Interviewer: The target is the RNA polymerase sigma factor SigV from Paenibacillus, with this sequence: MEVQQEQELEVKLAKKGNHEAFIKLIRPLELQMYNIAKAILRQDEDCADAMQESILKAYKSLPSLRHAPFFKTWLFRILINECNMILRKKSHVVPLLNLDQAEHVTPSLDVNIDLRDAVYRLEEVSRTIIILHYFRDLPLRQIAEMLDLNEGAVKTRLHRARITLSEWLANHRERKVNV

The starting minibinder is: MDDKEIAKEIYLFINILEYMYKQSGIKSEKMERLIAEIISYYREFKRNRDRKYLEKILEELKKLAEEAEKKGDEKLARFIRRIAEDLEELIEES

The two are predicted to dock like this:
């Protein structure tokens, strides 16, 4: 309502190159952006990189945003895509996974899959849904908006993700015995 | 959804619940007893497929959320309520 109208005005100004208007659009969202990135990436350095790149891309791409009311959803999609790009780059860097990056590699000391490890093994979209729904307490409708999916598709993926996680955890837990 | 798949989803909910309780740092005999009751009802449901245990699990989840609020952990309380809402939906859809 009042916030929506102010956002639409700031989007129009920012599209014309107004830096101050763009900052006004980003600033109230920075904490939520960081929390989303942290849920996906885990490491503060990576979160900062994702946010910086996302803000830069949003600034450059803002003139192509056709519907000002979708600014938040559009921005979060850019952020999620950046987070996924960072995850993909890390999967191609063997030394980062293998060895000397103790803080970036936290293997289970007892060689067991825990919930966090299982969640990170999920397919990209399913992982994002699980993280946002359970660890960020977002309703499925809002998640669907962010991912550009209908709510039914999000619900179906959530159900499948839960079954997959359950099966992975059950196999791991049976090996622990005595539970 | 059949009862076998519901049992798998509840197993995941229990794992998420145990993880979040452990991360909270809370040491509460009452909350641990409620979690143990949830696990016990899950095992009974898995064994005999009696849906009364689904309602019992839901009841204990609501009590557990209240205890998390009493302990001042709003994040844990919201998380438990989210699980309870998802379980309610599974029961209604089955």
């Amino acid at each position: 309502m009042e916030v929506q109208q102010e956002q639409e005005l700031e989007v129009k100004l920012a599209k014309k190159g107004n830096h101050e208007a763009f900052i006004k659009l980003i600033r109230p969202l920075e904490l939520q952006m960081y929390n989303i990135a942290k849920a996906i990436l885990r490491q503060d350095e990576d979160c900062a990189d994702a946010m910086q790149e996302s803000i830069l891309k949003a600034y450059k791409s803002l003139p192509s945003l056709r519907h000002a009311p979708f600014f938040k959803t559009w921005l979060f999609r850019i952020l999620i895509n950046e987070c996924n790009m960072i995850l993909r780059k890390k999967s191609h860097v063997v030394p980062l996974l293998n060895l000397d990056q103790a803080e970036h590699v936290t293997p289970s000391l007892d060689v067991n899959i825990d919930l966090r490890d299982a969640v990170y093994r999920l397919e990209e979209v399913s992982r994002t849904i699980i993280i946002l729904h359970y660890f960020r307490d977002l309703p499925l409708r809002q998640i669907a908006e962010m991912l550009d999916l209908n709510e039914g598709a999000v619900k179906t993926r959530l159900h499948r993700a839960r079954i997959t996680l359950s099966e992975w955890l059950a196999n791991h837990r049976e090996r622990k015995v005595n539970v | 959804m059949d009862d076998k798949e519901i049992a798998k989803e509840i197993y995941l909910f229990i794992n998420i619940l145990e993880y979040m309780y452990k991360q909270s740092g809370i040491k509460s005999e009452k909350m641990e007893r409620l979690i143990a009751e949830i696990i016990s009802y899950y095992r009974e449901f898995k064994r005999n497929r009696d849906r009364k245990y689904l309602e019992k699990i839901l009841e204990e989840l609501k009590k557990l959320a209240e205890e998390a609020e009493k302990k001042g952990d709003e994040k844990l309380a919201r998380f438990i309520r989210r699980i309870a809402e998802d379980l309610e939906e599974l029961i209604e859809e089955s």

Designer: Every structure and binding effect here is a model's prediction, untested by any assay.

Interviewer: What happens with Arg82→Asn + Glu89→Arg in the binder?

Designer: Predicted affinity falls sharply, so the starting design remains the incumbent. Both positions lie on binder helix 4, where Arg82 forms a salt bridge with the target's Asp137 and Glu89 forms one with its Lys155. The variant has no reliable pose. Removing both charge pairs and bringing a positive side chain near Lys155 may be responsible.

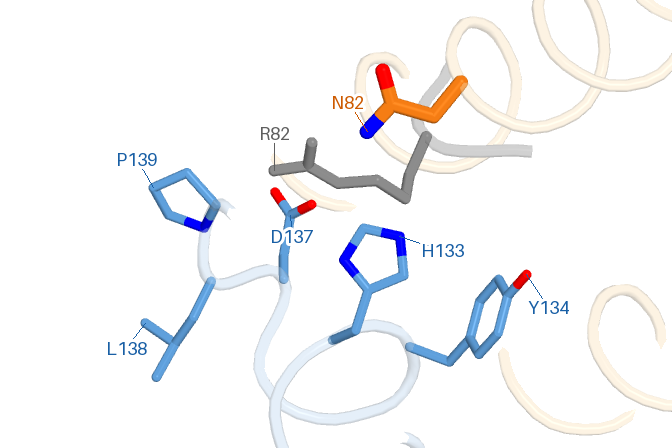
Arg82→Asn near target His133, Tyr134 and Asp137, with the old side chain gray, the new one orange and target residues blue. Throughout, dashed lines are the polar contacts of just the one model drawn; the text follows the consensus of the predictions, so the two can differ.

Interviewer: And Arg82→Val alone?

Designer: Predicted affinity is about the same, and the change is not kept. Valine gives up the contacts with target Asp137 but still rests against His133 and Tyr134. Binder Glu93 also loses its salt bridge to target Lys155. Nonpolar contact with the two rings apparently suffices at 82.

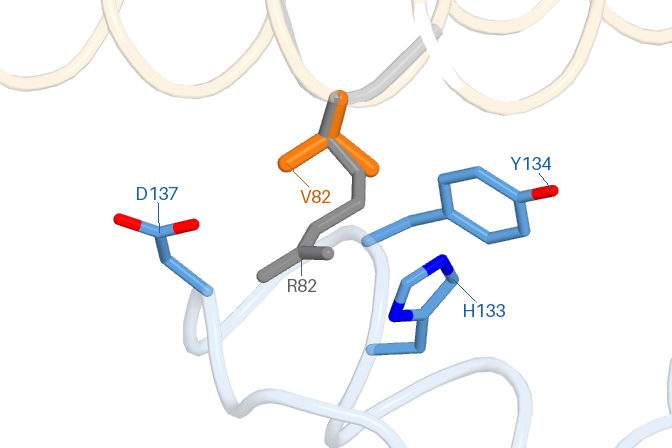
Arg82→Val with target His133, Tyr134 and Asp137.

Interviewer: How does Glu89→Gln + Leu90→Gln fare?

Designer: It is predicted to destabilize the complex greatly. Neutral Gln89 loses the salt bridge to target Lys155, while binder position 90 only grazes target Arg162 before and after. Binder helix 1 also loses contacts with target His159 and Ile163. The missing charge could matter, as could a polar residue disturbing the binder's own packing at 90.

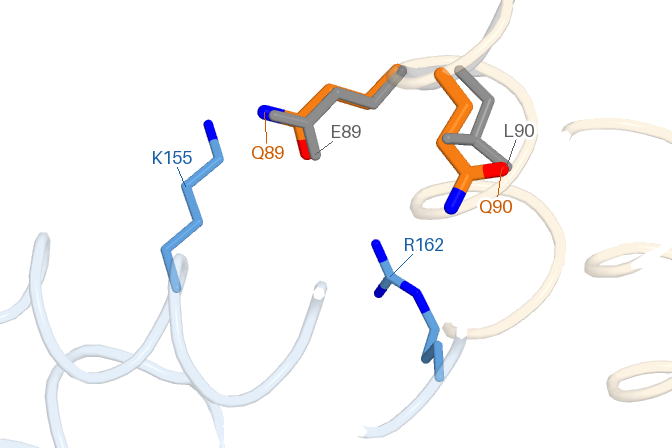
Glu89→Gln + Leu90→Gln with target Lys155 and Arg162.

Interviewer: What about Glu18→Tyr + Arg43→Phe?

Designer: That is expected to hurt badly, and no dependable pose emerges. Glu18, on binder helix 1, pairs with target Arg173, a salt bridge tyrosine cannot make. Arg43, on helix 2, has no lasting target contact. Either aromatic replacement could be at fault.

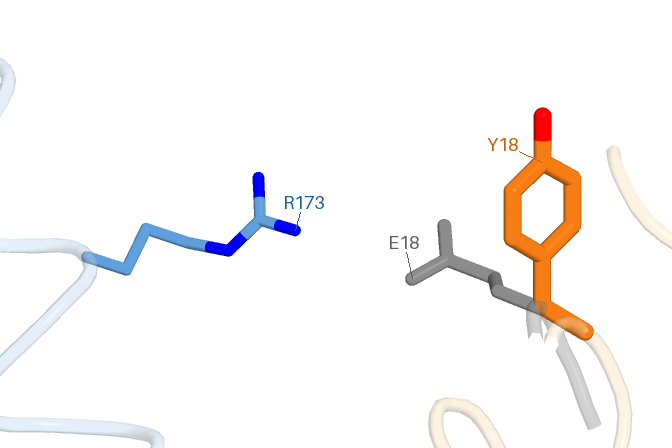
Glu18→Tyr with target Arg173.

Interviewer: What does Lys8→Arg do?

Designer: Predicted affinity is far lower. Lys8, on binder helix 1, lies against target Ile163, forms a salt bridge with Glu167 and has a backbone hydrogen bond with Ser166. Arginine merely brushes the latter two, and binder Glu9 and Tyr11 lose contacts too. The charge is unchanged, so the broader tip of arginine probably fits poorly.

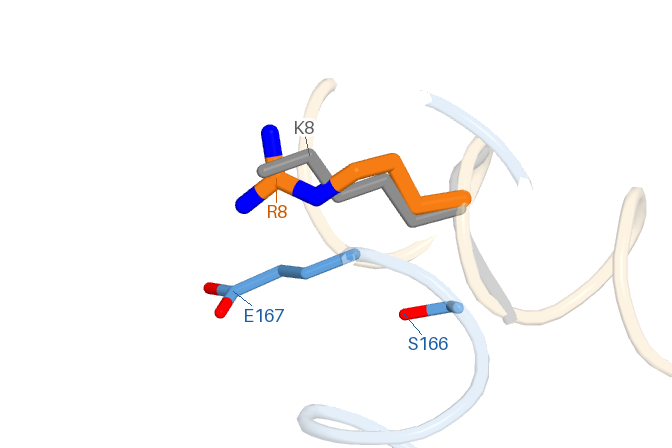
Lys8→Arg with target Ser166 and Glu167.

Interviewer: And Tyr11→Val, one turn along?

Designer: The predicted affinity drops steeply. The binder's tyrosine covers Ser166, Leu169 and Ala170 on a target helix, whereas valine contacts Arg173 instead. Binder positions 8 and 9 also come off target Ile163. A short, branched side chain seems unable to replace the broad ring.

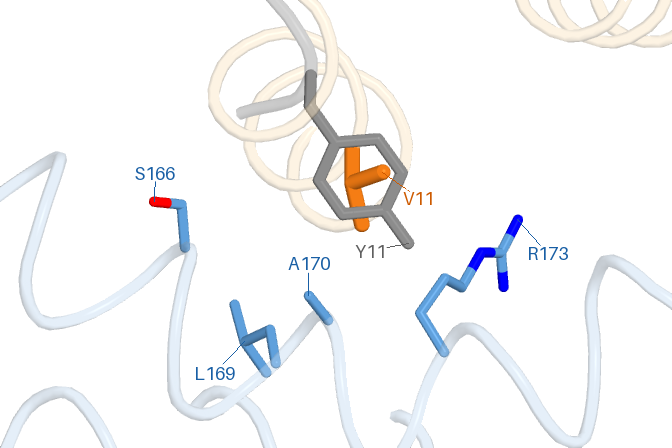
Tyr11→Val with target Ser166, Leu169, Ala170 and Arg173.

Interviewer: What comes of Glu18→Asn?

Designer: It is expected neither to help nor to hurt, so the incumbent stays. The salt bridge to target Arg173 disappears, but binder Tyr11 gains a hydrogen bond to that arginine, which may compensate. Losing this bridge is therefore unlikely to explain the earlier Tyr18 variant by itself.

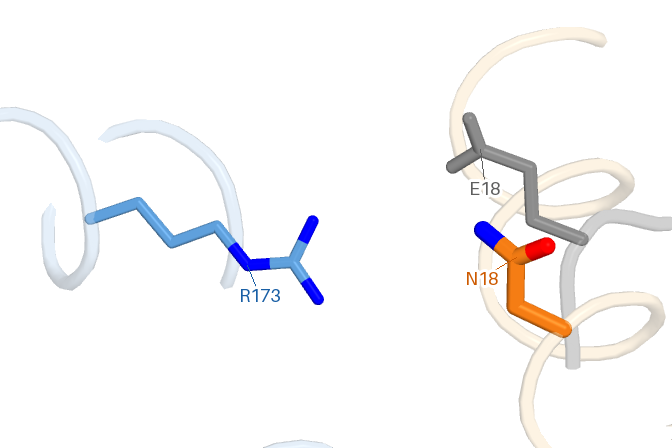
Glu18→Asn with target Arg173.

Interviewer: Where does Glu9→Thr + Phe79→Asn lead?

Designer: Predicted affinity rises, and this becomes the incumbent. Binder Glu9 has a hydrogen bond to target His159 and a salt bridge to Arg162, while threonine only skims Arg162 and Ile163. On binder helix 4, Phe79 leans on target Tyr134, while asparagine sits loosely near Tyr134, Phe135 and Asp137. Contacts thin out at both positions, so they don't explain the gain, and neither change can be credited alone.

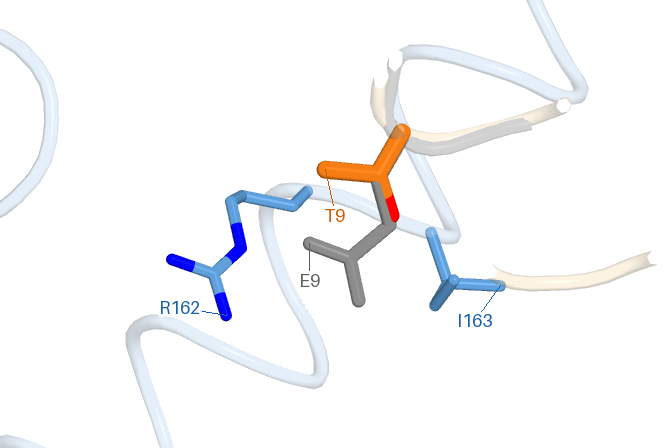
Glu9→Thr with target Arg162 and Ile163.

Interviewer: What does Glu18→Ala do to that design?

Designer: It is predicted to destabilize the complex. In this incumbent, binder Glu18 only grazes target Val111. With alanine the pose shifts, leaving it faintly touching target Leu97. Some contacts form, but binder Lys8 loses its hydrogen bond with target Ser166, and binder Tyr19 leaves target Leu115. Since asparagine was tolerated earlier, a polar side chain here may help maintain the pose.

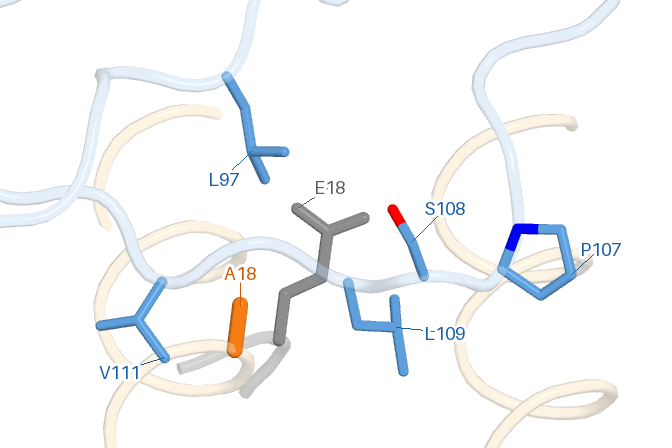
Glu18→Ala with target Leu97 and Val111.

Interviewer: How about Glu69→Lys + Arg82→Val?

Designer: The pair is expected to help, and both changes enter the incumbent. Val82 lacks the salt bridge but lies against target His133, Tyr134 and Asp137, and binder Thr9 settles onto target Arg162. Position 69, on binder helix 3, has no stable target contact either way. Valine alone was neutral in the starting design, so the gain could come from Lys69, the altered background or their combination.

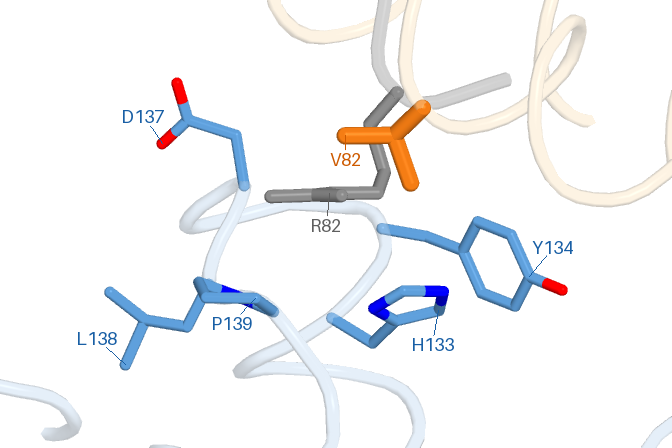
Arg82→Val with target His133, Tyr134 and Asp137.

Interviewer: What is the effect of Tyr19→Phe?

Designer: Predicted affinity holds steady, and tyrosine stays. Either ring on binder helix 1 sits against target Leu115 and Phe135, so the hydroxyl appears to add little in this design.

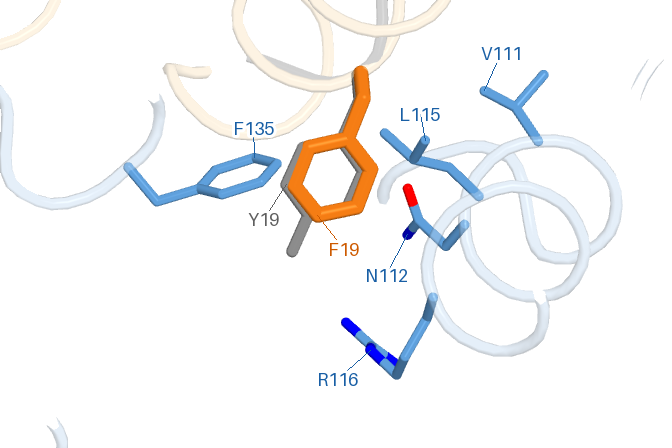
Tyr19→Phe with target Leu115, Arg116 and Phe135.

Interviewer: And Glu5→Ala?

Designer: The step leaves predicted affinity essentially unchanged and is not adopted. Glu5, early in binder helix 1, rests on target Ile163, which alanine scarcely reaches. That contact looks dispensable.

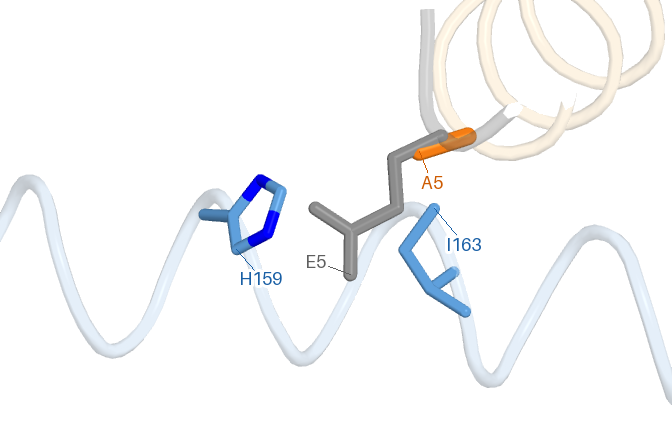
Glu5→Ala with target His159 and Ile163.

Interviewer: What follows from Glu5→Leu + Ile16→Gln?

Designer: Predicted affinity is much lower, with no trustworthy pose. Binder Ile16 sits in a hydrophobic patch formed by target Leu115, Tyr134 and Phe135, where burying a polar amide would probably be costly. That makes glutamine the likelier cause, although leucine beside target Ile163 is not tested separately.

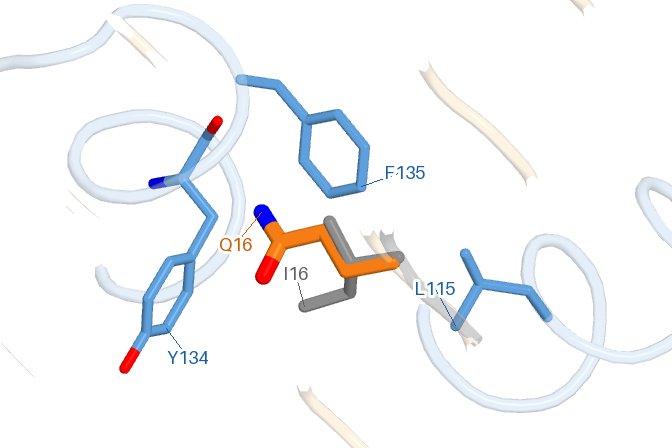
Ile16→Gln, laid onto the incumbent's pose, with target Leu115, Tyr134 and Phe135.

Interviewer: And Ile16→Leu?

Designer: This is predicted to stabilize the complex, making it the new incumbent. Leucine keeps the contacts with target Leu115, Tyr134 and Phe135. Binder Tyr19 now reaches target Arg116, though binder Asn15 loses its hydrogen bond to target Arg173. Leucine branches farther from the backbone and suits helices better, which may let it seat more comfortably.

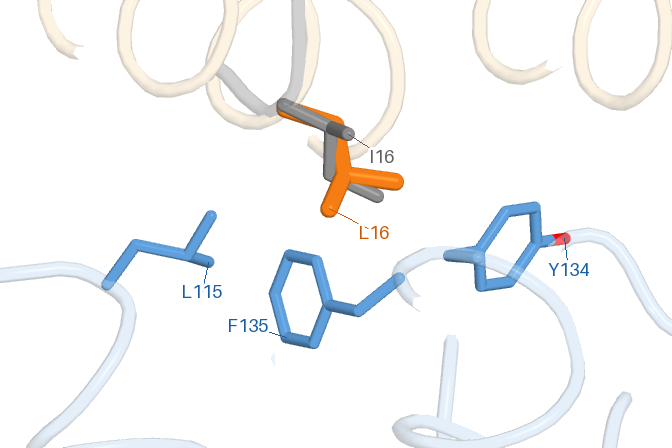
Ile16→Leu with target Leu115, Tyr134 and Phe135.

Interviewer: What happens with Met1→Trp + Leu16→Met?

Designer: Predicted affinity falls, so the incumbent stands. At the binder's N-terminus, tryptophan touches target His159 as methionine does. Met16 keeps target Leu115 and Tyr134 but loses Phe135, and binder Tyr19 loses its packing and hydrogen bond with target Arg116. Flexible methionine may fill the patch less well, but tryptophan could also contribute.

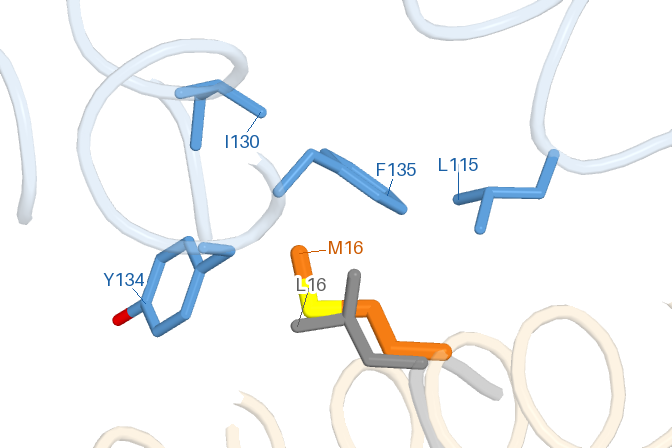
Leu16→Met with target Leu115, Tyr134 and Phe135.

Interviewer: How does Tyr19→Phe + Ile83→Ala compare?

Designer: It is expected to hurt and is not kept. Phe19 retains target Leu115 and Phe135 but loses Arg116, having no hydroxyl for the hydrogen bond. On binder helix 4, Ala83 no longer reaches target Tyr134. Phenylalanine was neutral earlier, but before the Arg116 contact formed, so either loss could matter.

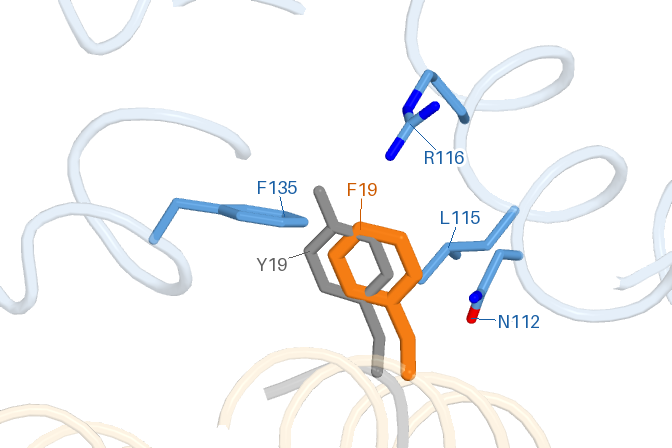
Tyr19→Phe with target Leu115, Arg116 and Phe135.

Interviewer: Which design is best overall?

Designer: The one carrying Glu9→Thr + Ile16→Leu + Glu69→Lys + Phe79→Asn + Arg82→Val. Its predicted affinity is far higher than the starting design's, and its interface is confidently modelled. Its sequence is: MDDKEIAKTIYLFINLLEYMYKQSGIKSEKMERLIAEIISYYREFKRNRDRKYLEKILEELKKLAEEAKKKGDEKLARNIRVIAEDLEELIEES

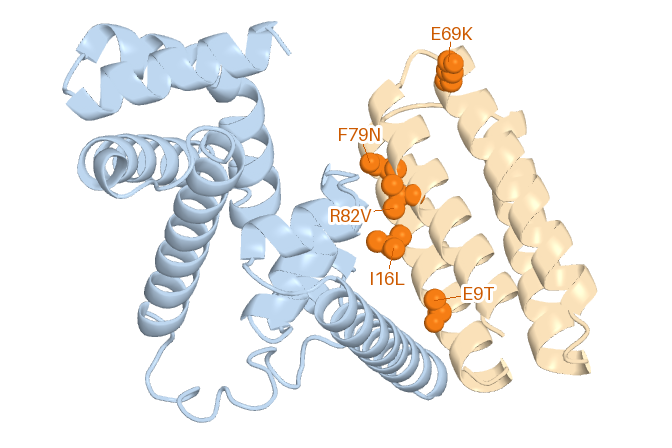
The final complex, with the target pale blue, the binder pale orange and the changed side chains as orange spheres.

Interviewer: What does this target want from a binder?

Designer: The predictions favor nonpolar cover for the target's Leu115, Tyr134 and Phe135. Binder Leu16 is central, joined by Phe13, Met20, Val82, Ile83 and Tyr19, whose hydroxyl also reaches target Arg116. Along the target helix from Arg162 to Arg173, they favor lysine at binder position 8 and a broad ring at 11, with Leu12 packing alongside.

On binder helix 4, Arg78, Asp86 and Glu89 pair with target Asp137, Arg162 and Lys155 respectively, though none is changed alone. The salt bridges from binder positions 9, 18 and 82 appear expendable. The clearest things to avoid are arginine at 8, valine at 11 and alanine at 18. Paired changes also suggest caution with glutamine or methionine at 16, shrinking 83 and removing the negative charge at 89.